The target is a cupin domain-containing protein from Gimesia.

Target sequence: MAIPHAESGTIIKIDPLKQKLSETKTHTLAKTDKLEIIRLVMKKGKEISPHSSPGPITVQCLEGRVQFSTQGKDLDMVPGNLTFLNGGETHSVKAIEDSSLLLTLQIMKH

Starting binder sequence: HLSERERRRLRRRLLRELEDMKREMRRKGVSAGPGKYIVLRAHIEEEVEDEEEKRELLRRVDEAVARIKRELQ

Backbone model:
């Protein structure tokens, strides 16, 4: 069962999942023609292999700790940290601890 | 550990997610559907236990995107 997407103008709760992390899968929180918001859930030791998005993205650590790698750099991200990338920039993520991240994606028309 | 039955259900679900991603990209363009790509890759990375199957599925996703990019040029 997919988690319902939030409607425009409503509150999206992004508090740490804590104990619920183990039973929560990565899912979309909101999606429009121009924007998508995703909670990315990663268990300790898991990786998201190198890839890029066509449009700009932001990545915010909500809980846990991740190594975010891009442009030949490794960023150590903890809760409250945020980074962004232009479209087409390759990145990867490794969870140092059980983590969730808030991703905001600009959807690009082709 | 997943049972054999659970592994088959997982694989079927992931392949349905792949088809959903492909349909959206063909309809709206590759640039319009990055979220389904991200979500699907995350599900594969987290839920597939066998490393060789995980690599095969990730490869299949990336090949599908590349093919659709060529089709839409």
């Amino acid at each position: 069962m997919a988690i319902p997407h939030a409607e425009s103008g409503t509150i999206i709760k992004i508090d740490p999942l804590k104990q619920k992390l183990s039973e929560t899968k990565t899912h979309t929180l909101a999606k429009t023609d121009k924007l998508e918001i995703i909670r990315l859930v990663m268990k300790k030791g898991k990786e998201i292999s190198p890839h890029s998005s066509p449009g700009p993205i932001t990545v915010q650590c909500l809980e846990g700790r991740v190594q975010f790698s891009t442009q030949g750099k490794d960023l150590d991200m903890v809760p409250g940290n945020l980074t962004f990338l232009n479209g087409g920039e390759t990145h990867s993520v490794k969870a140092i601890e059980d983590s969730s991240l808030l991703l905001t994606l600009q959807i690009m028309k082709h | 550990h997943l049972s054999e039955r659970e592994r088959r259900r997982l694989r079927r679900r992931l392949l349905r997610e792949l088809e959903d991603m492909k349909r959206e990209m063909r309809r709206k363009g590759v640039s319009a559907g990055p979220g389904k790509y991200i979500v699907l890759r995350a599900h594969i990375e987290e839920e597939v236990e066998d490393e060789e199957e995980k690599r095969e599925l990730l490869r299949r996703v990336d090949e599908a995107v590349a093919r659709i990019k060529r089709e839409l040029q």

All structures and binding changes described here are computed by a model that evaluates predicted interfaces; none is measured.

## Round 1: Y37H, I38S and E46W

Three substitutions fall in binder helix 2. In the starting design, Tyr37 rests against target His51, binder Ile38 meets target Ile38 and Leu105, and Glu46 lies against target Met42 and Lys46 while hydrogen-bonding to the backbone of target Lys43.

The variant comes out far behind the starting design in the prediction. It cannot be placed reliably on the target, so its contacts are unknown and no single substitution can be blamed.

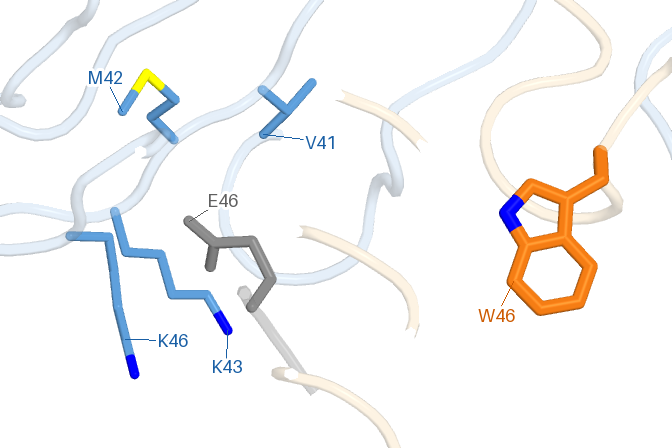
E46W near target Val41, Met42, Lys43 and Lys46, with the variant overlaid on the earlier pose, the old side chain in gray, the new one in orange and target residues in blue. Throughout, dashed lines are the polar contacts of just the one model drawn; a bond that most other predictions lack is treated as absent in the text.

## Round 2: K36E, Y37F and E45D

Binder Lys36 only grazes target Lys31 and Glu36, and Tyr37 contacts target His51. Glu45 lies against target Ile48 and hydrogen-bonds to target Ser49, including its backbone.

Together, the substitutions are predicted to impair binding, and the starting design remains the running best. The modelled placement is again too uncertain for contacts to explain the result.

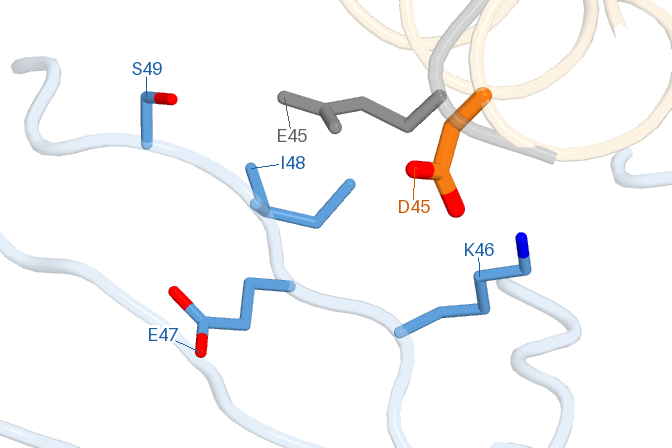
E45D beside target Lys46, Glu47, Ile48 and Ser49.

## Round 3: R67E

Arg67, in binder helix 3, has no persistent contact with the target. Reversing its charge leaves predicted binding essentially unchanged, and the substitution is not kept. The glutamate also finds no regular partner, suggesting that charge matters little this far from the interface.

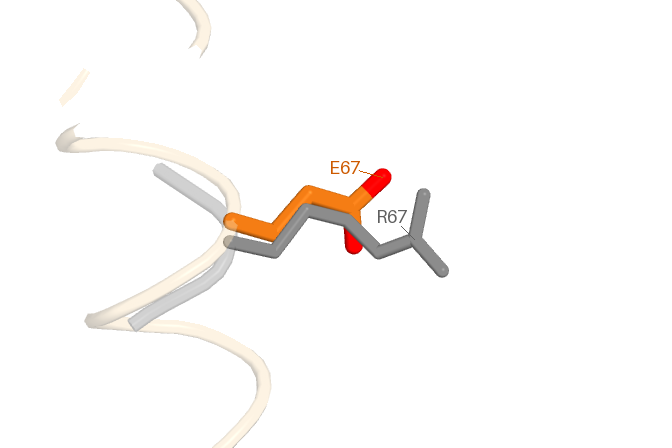
R67E, with no target residue near enough to be drawn.

## Round 4: E47N

Binder Glu47, in helix 2, lies against target Lys25. With asparagine in its place, the design is inferior to the running best by the score.

Asn47 makes no lasting target contact, and the neighboring binder Glu46 loses its packing against target Met42. A shorter, neutral side chain probably lacks both the reach and the charge to engage the lysine.

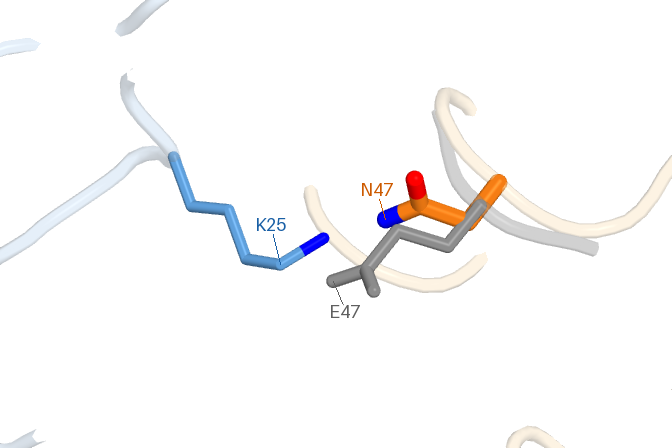
E47N beside target Lys25.

## Round 5: E24L, G29A and Y37I

Glu24, in binder helix 1, forms a salt bridge with target Lys31. Gly29 sits in a binder loop without a consistent target partner, and Tyr37 leans on target His51. The triple variant is expected to be a weaker binder and is set aside.

Leu24 only brushes Lys31, and neither Ala29 nor Ile37 holds a target contact. Binder Glu45 also lets go of target Ile48 and Ser49, although binder Ile38 gains target Leu103. The lost salt bridge and ring contact are both plausible costs, but their effects cannot be separated.

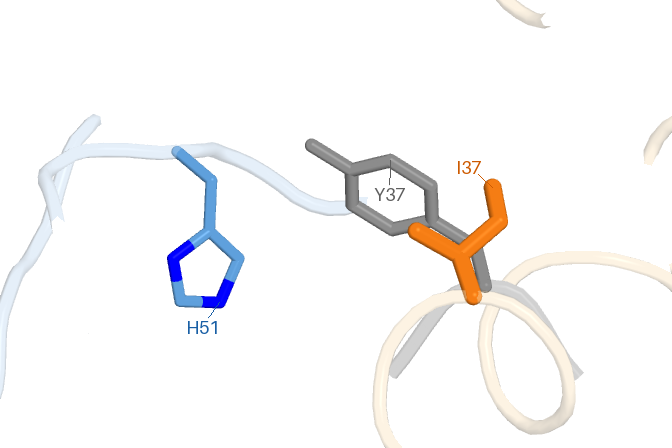
Y37I beside target His51.

## Round 6: I38Y

Binder Ile38 sits against a hydrophobic patch formed by Ile38 and Leu105 on the target's strands. Tyrosine here comes out behind in the prediction, so the starting design stays in place.

Tyr38 contacts target His91, Leu103 and Leu105 and hydrogen-bonds to His91. However, binder Pro34 loses target Leu105, and binder Glu46 loses target Met42. The larger ring may make its own contacts at the expense of the fit along the rest of the helix.

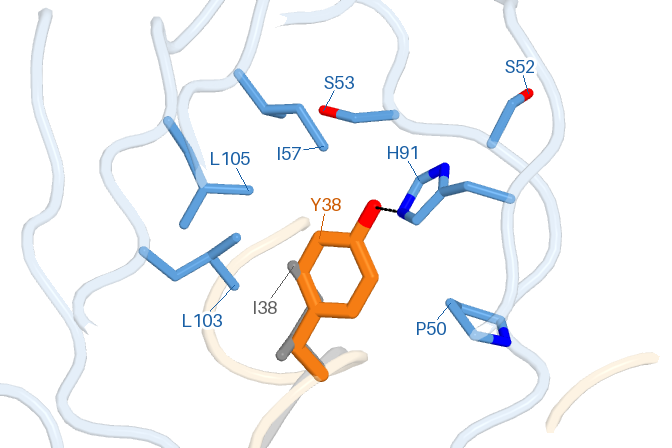
I38Y among target residues including His91, Leu103 and Leu105.

## Round 7: R41K

Arg41, in binder helix 2, makes only glancing contact with the target loop at Ser49, Pro50 and His51. Lysine is predicted to improve binding, and this variant becomes the running best.

Lys41 hydrogen-bonds to target Ser49. Binder Glu45 shifts from target Ile48 and the Ser49 backbone toward target Lys46, while binder Ile38 trades target Ile38 for Leu103. Binder Lys36 also comes close to the like-charged target Lys31. Lysine keeps the positive charge of arginine in a smaller end group, which may fit more easily against this loop.

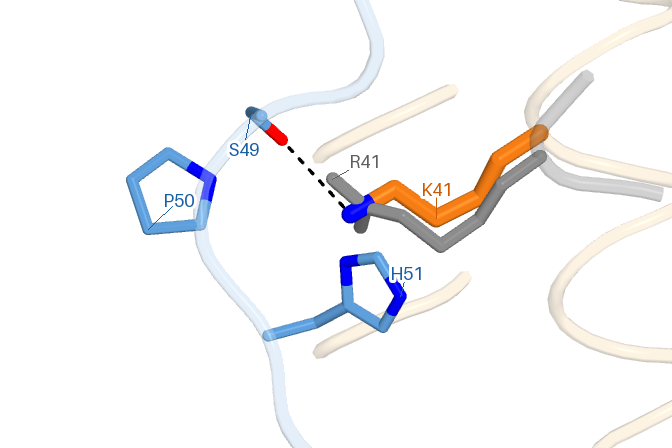
R41K beside target Ser49, Pro50 and His51.

## Round 8: K36P, H43D and E46Q

In the running best, which now carries R41K, Lys36 sits near target Lys31 and His43 hydrogen-bonds to the backbone of target Thr26. Glu46 lightly touches target Val41, Lys43 and Lys46. By the score, the variant is far inferior.

Pro36 and Asp43 hardly reach the target, and the Thr26 bond disappears. Gln46 contacts target Met42 and Lys46 and bonds to the Lys43 backbone, and binder Gly35 gains a bond to target Glu36. Meanwhile, binder Ser31 and Pro34 lose packing against target Met108, Pro54 and Leu105. Proline may distort the start of helix 2, though its effect is not isolated.

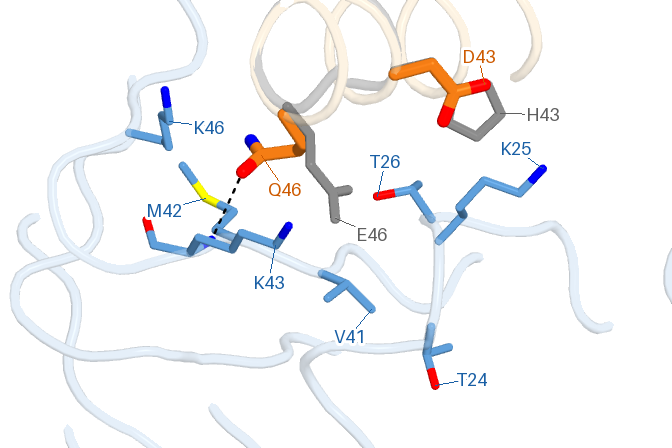
E46Q and H43D near target residues including Lys25, Thr26, Met42, Lys43 and Lys46.

## Round 9: I68V

Ile68 belongs to binder helix 3 and has no regular target partner. The valine variant finishes about level with the running best in the prediction and is not adopted. Val68 likewise stays clear of the target, so removing one methyl group here appears to matter little.

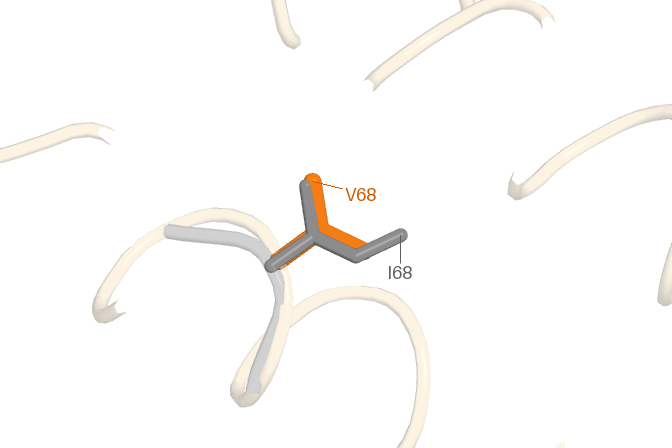
I68V, with no target residue within drawing range.

## Round 10: E45D

Binder Glu45 now lies along target Lys46 and Glu47 and hydrogen-bonds to the backbone of the latter. Shortening it to aspartate is predicted to impair binding severely.

Asp45 keeps only the Lys46 contact. Binder Lys41 loses its bond to target Ser49, although binder Ile38 regains target Ile38. Because the charge is unchanged, the likely cause is reach: the extra methylene of glutamate seems to let it meet this target strand without disturbing neighboring interactions.

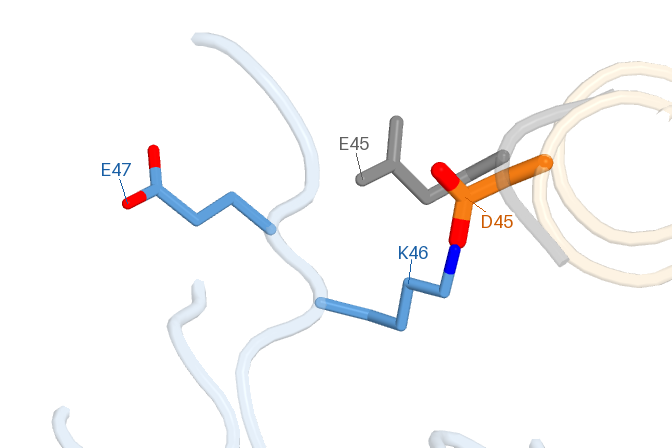
E45D beside target Lys46 and Glu47.

## Round 11: Y37F, K41L and E47W

On the binder, Tyr37 contacts target His51, Lys41 bonds to target Ser49, and Glu47 forms a salt bridge with target Lys25. Replacing all three gives what is expected to be a weaker binder than the running best.

Phe37 still meets His51, and Trp47 lies against Lys25 but cannot pair with its charge. Leu41 merely skims target Ile48, and binder Ile38 loses target Leu103. The result is consistent with hydrophobic side chains being poor replacements for polar interactions here, though the share of each substitution is unknown.

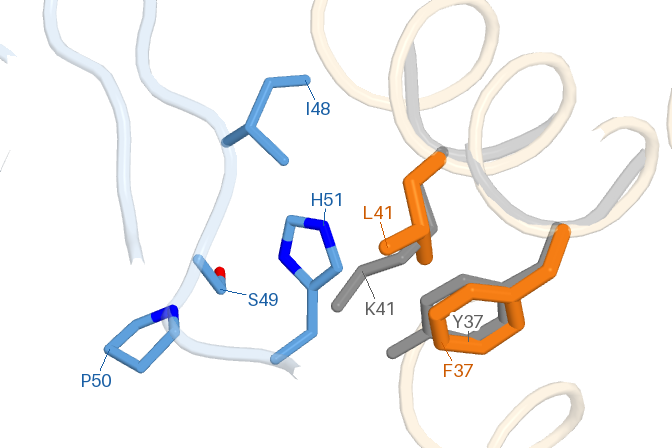
K41L and Y37F near target Ile48, Ser49, Pro50 and His51.

## Round 12: K22E, P34F and I68V

Pro34, early in binder helix 2, touches target Pro54, Leu105 and Ile107. Binder Lys22, in helix 1, and Ile68, in helix 3, have no sustained target contact. The combination comes out far ahead in the prediction, and all three substitutions join R41K in the running best.

Phe34 lies along the target loop of His51, Ser52, Ser53 and Pro54, and the backbone of binder Ala32 gains a hydrogen bond to target Lys31. Glu22 and Val68 remain off the interface. A broad ring covering the loop is a plausible explanation, and I68V alone made little difference in round 9. Still, P34F is not separated from K22E, so the gain belongs to the set.

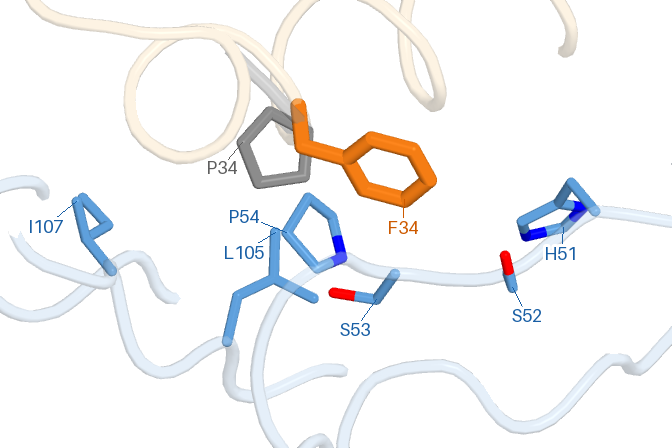
P34F near target His51, Ser52, Ser53, Pro54, Leu105 and Ile107.

## Round 13: E46I

In the new running best, binder Glu46 rests against target Lys43 and Lys46 and hydrogen-bonds to the Lys43 backbone. Isoleucine makes the design far inferior by the score.

Ile46 retains only the packing against Lys43. Binder Glu45 also loses its contact with target Lys46 and its bond to the backbone of target Glu47. An acidic side chain probably suits this site between two lysines, where a hydrocarbon offers neither a complementary charge nor a hydrogen bond.

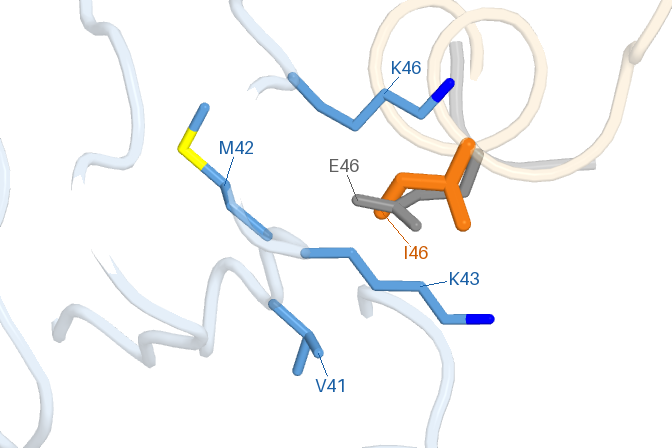
E46I near target Val41, Met42, Lys43 and Lys46.

## Round 14: H43Q

Binder His43 hydrogen-bonds to the backbone of target Thr26. The glutamine variant is expected to be a weaker binder and is not carried forward.

Gln43 preserves that bond, while binder Ser31 gains contact with target Ile107 and binder Val39 with target His27. The contacts therefore do not explain the result. One possibility is that the rigid histidine ring presents its bonding group at a lower cost than flexible glutamine does.

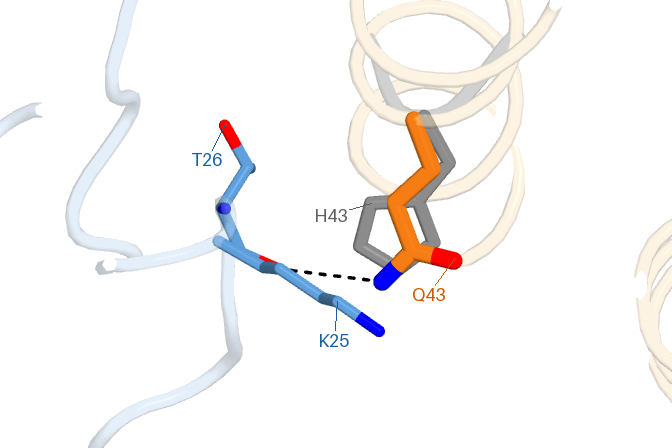
H43Q beside target Lys25 and Thr26.

## Round 15: E46L

Leucine replaces binder Glu46, which contacts target Lys43 and Lys46 and bonds to the Lys43 backbone. In the prediction, this variant comes out behind the running best.

Like isoleucine, Leu46 keeps only the packing against Lys43, and binder Glu45 again loses its Lys46 contact and its backbone bond to target Glu47. The shared pattern points to the missing carboxylate. The milder penalty may reflect leucine fitting a helix better than beta-branched isoleucine.

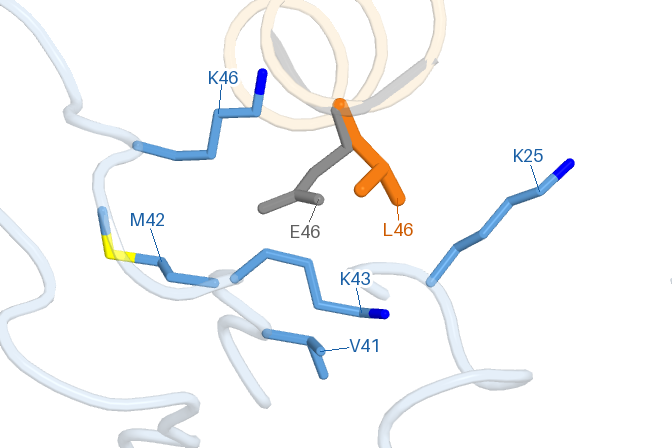
E46L near target Lys25, Val41, Met42, Lys43 and Lys46.

## Round 16: K36M, V39R and E45D

Binder Lys36 sits near target Lys31, and Val39 nestles against target Thr26 and Ile38. Glu45 contacts target Lys46 and Glu47, bonding to the latter's backbone. These substitutions are predicted to impair binding greatly, and none is kept.

Met36 removes the like-charge pairing but scarcely meets the target. Arg39 leaves target Ile38, contacts Thr26 and His27, and bonds to Thr28, while binder Lys28 gains a salt bridge with target Asp33. Asp45 keeps the backbone bond this time, but binder Glu46 loses its own to target Lys43. As in round 10, aspartate coincides with a neighbor losing a hydrogen bond, although the other substitutions may also contribute.

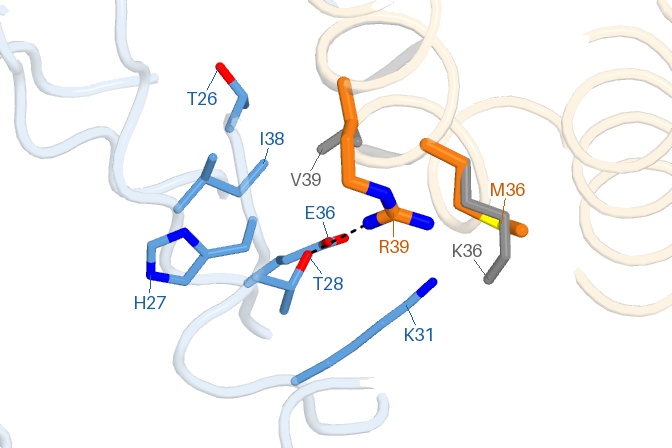
V39R and K36M near target Thr26, His27, Thr28, Lys31, Glu36 and Ile38.

## Round 17: F34L, E46Q and E47Q

Binder Phe34 covers the target loop from His51 to Pro54, Glu46 engages target Lys43 and Lys46, and binder Glu47 pairs with target Lys25. The variant is inferior to the running best by the score.

Leu34 touches only target Ser53 and Leu105. Gln46 keeps the Lys43 backbone bond and contacts target Met42 and Lys46, whereas Gln47 stays against Lys25 without a salt bridge. Binder Glu45 loses its Lys46 contact and its backbone bond to target Glu47. Reduced loop coverage and the removal of two negative charges could each play a part.

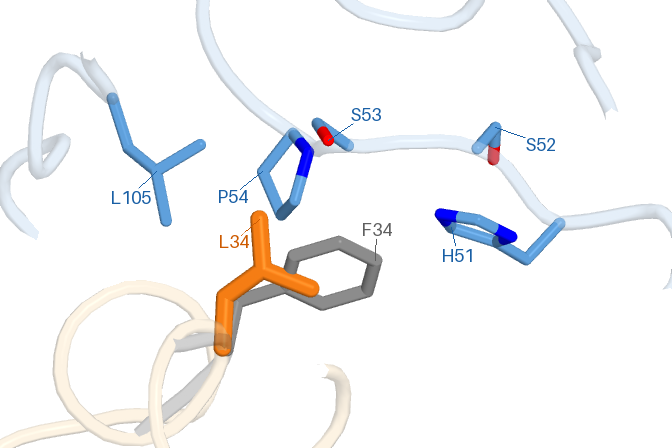
F34L near target His51, Ser52, Ser53, Pro54 and Leu105.

## The final design and what the predictions favor

The best design overall comes from round 12. It carries K22E, P34F, R41K and I68V and is predicted to bind far better than the starting design.

Final binder sequence: HLSERERRRLRRRLLRELEDMEREMRRKGVSAGFGKYIVLKAHIEEEVEDEEEKRELLRRVDEAVARVKRELQ

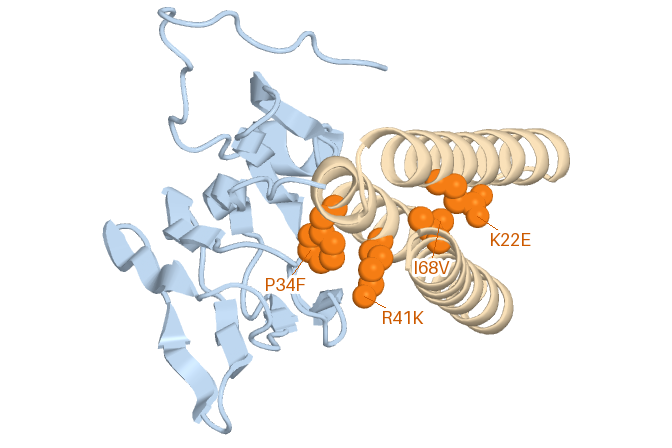
The whole final complex, with the target in pale blue, the binder in pale orange and side chains that differ from the start as orange spheres.

The final interface is modelled with confidence and is carried mainly by binder helix 2. Along its first half, the predictions favor close packing: aromatic Phe34 over target His51 to Pro54, Tyr37 against His51, and compact aliphatic side chains at 38 and 39 against target Leu103, Ile38 and Thr26. Of these positions, only 38 was changed alone, so the other preferences are less certain.

Along the second half, the predictions favor polar side chains of particular length and shape. These are lysine at 41 for target Ser49, histidine at 43 for the Thr26 backbone, and glutamates at 45, 46 and 47. The glutamates face target Lys46, Lys43 and Lys25, and the first two also bond to the target backbone. Single substitutions support each of these choices. Outside this helix, binder Glu24 adds a salt bridge to target Lys31, while positions 67 and 68 tolerate the changes tried.

The predictions disfavor shortening Glu45, making position 46 hydrophobic, removing the charge at 47, replacing His43 with glutamine and placing a bulky tyrosine at 38. They tend to favor side chains that leave their neighbors' interactions intact, since new contacts alone often fail to improve predicted binding.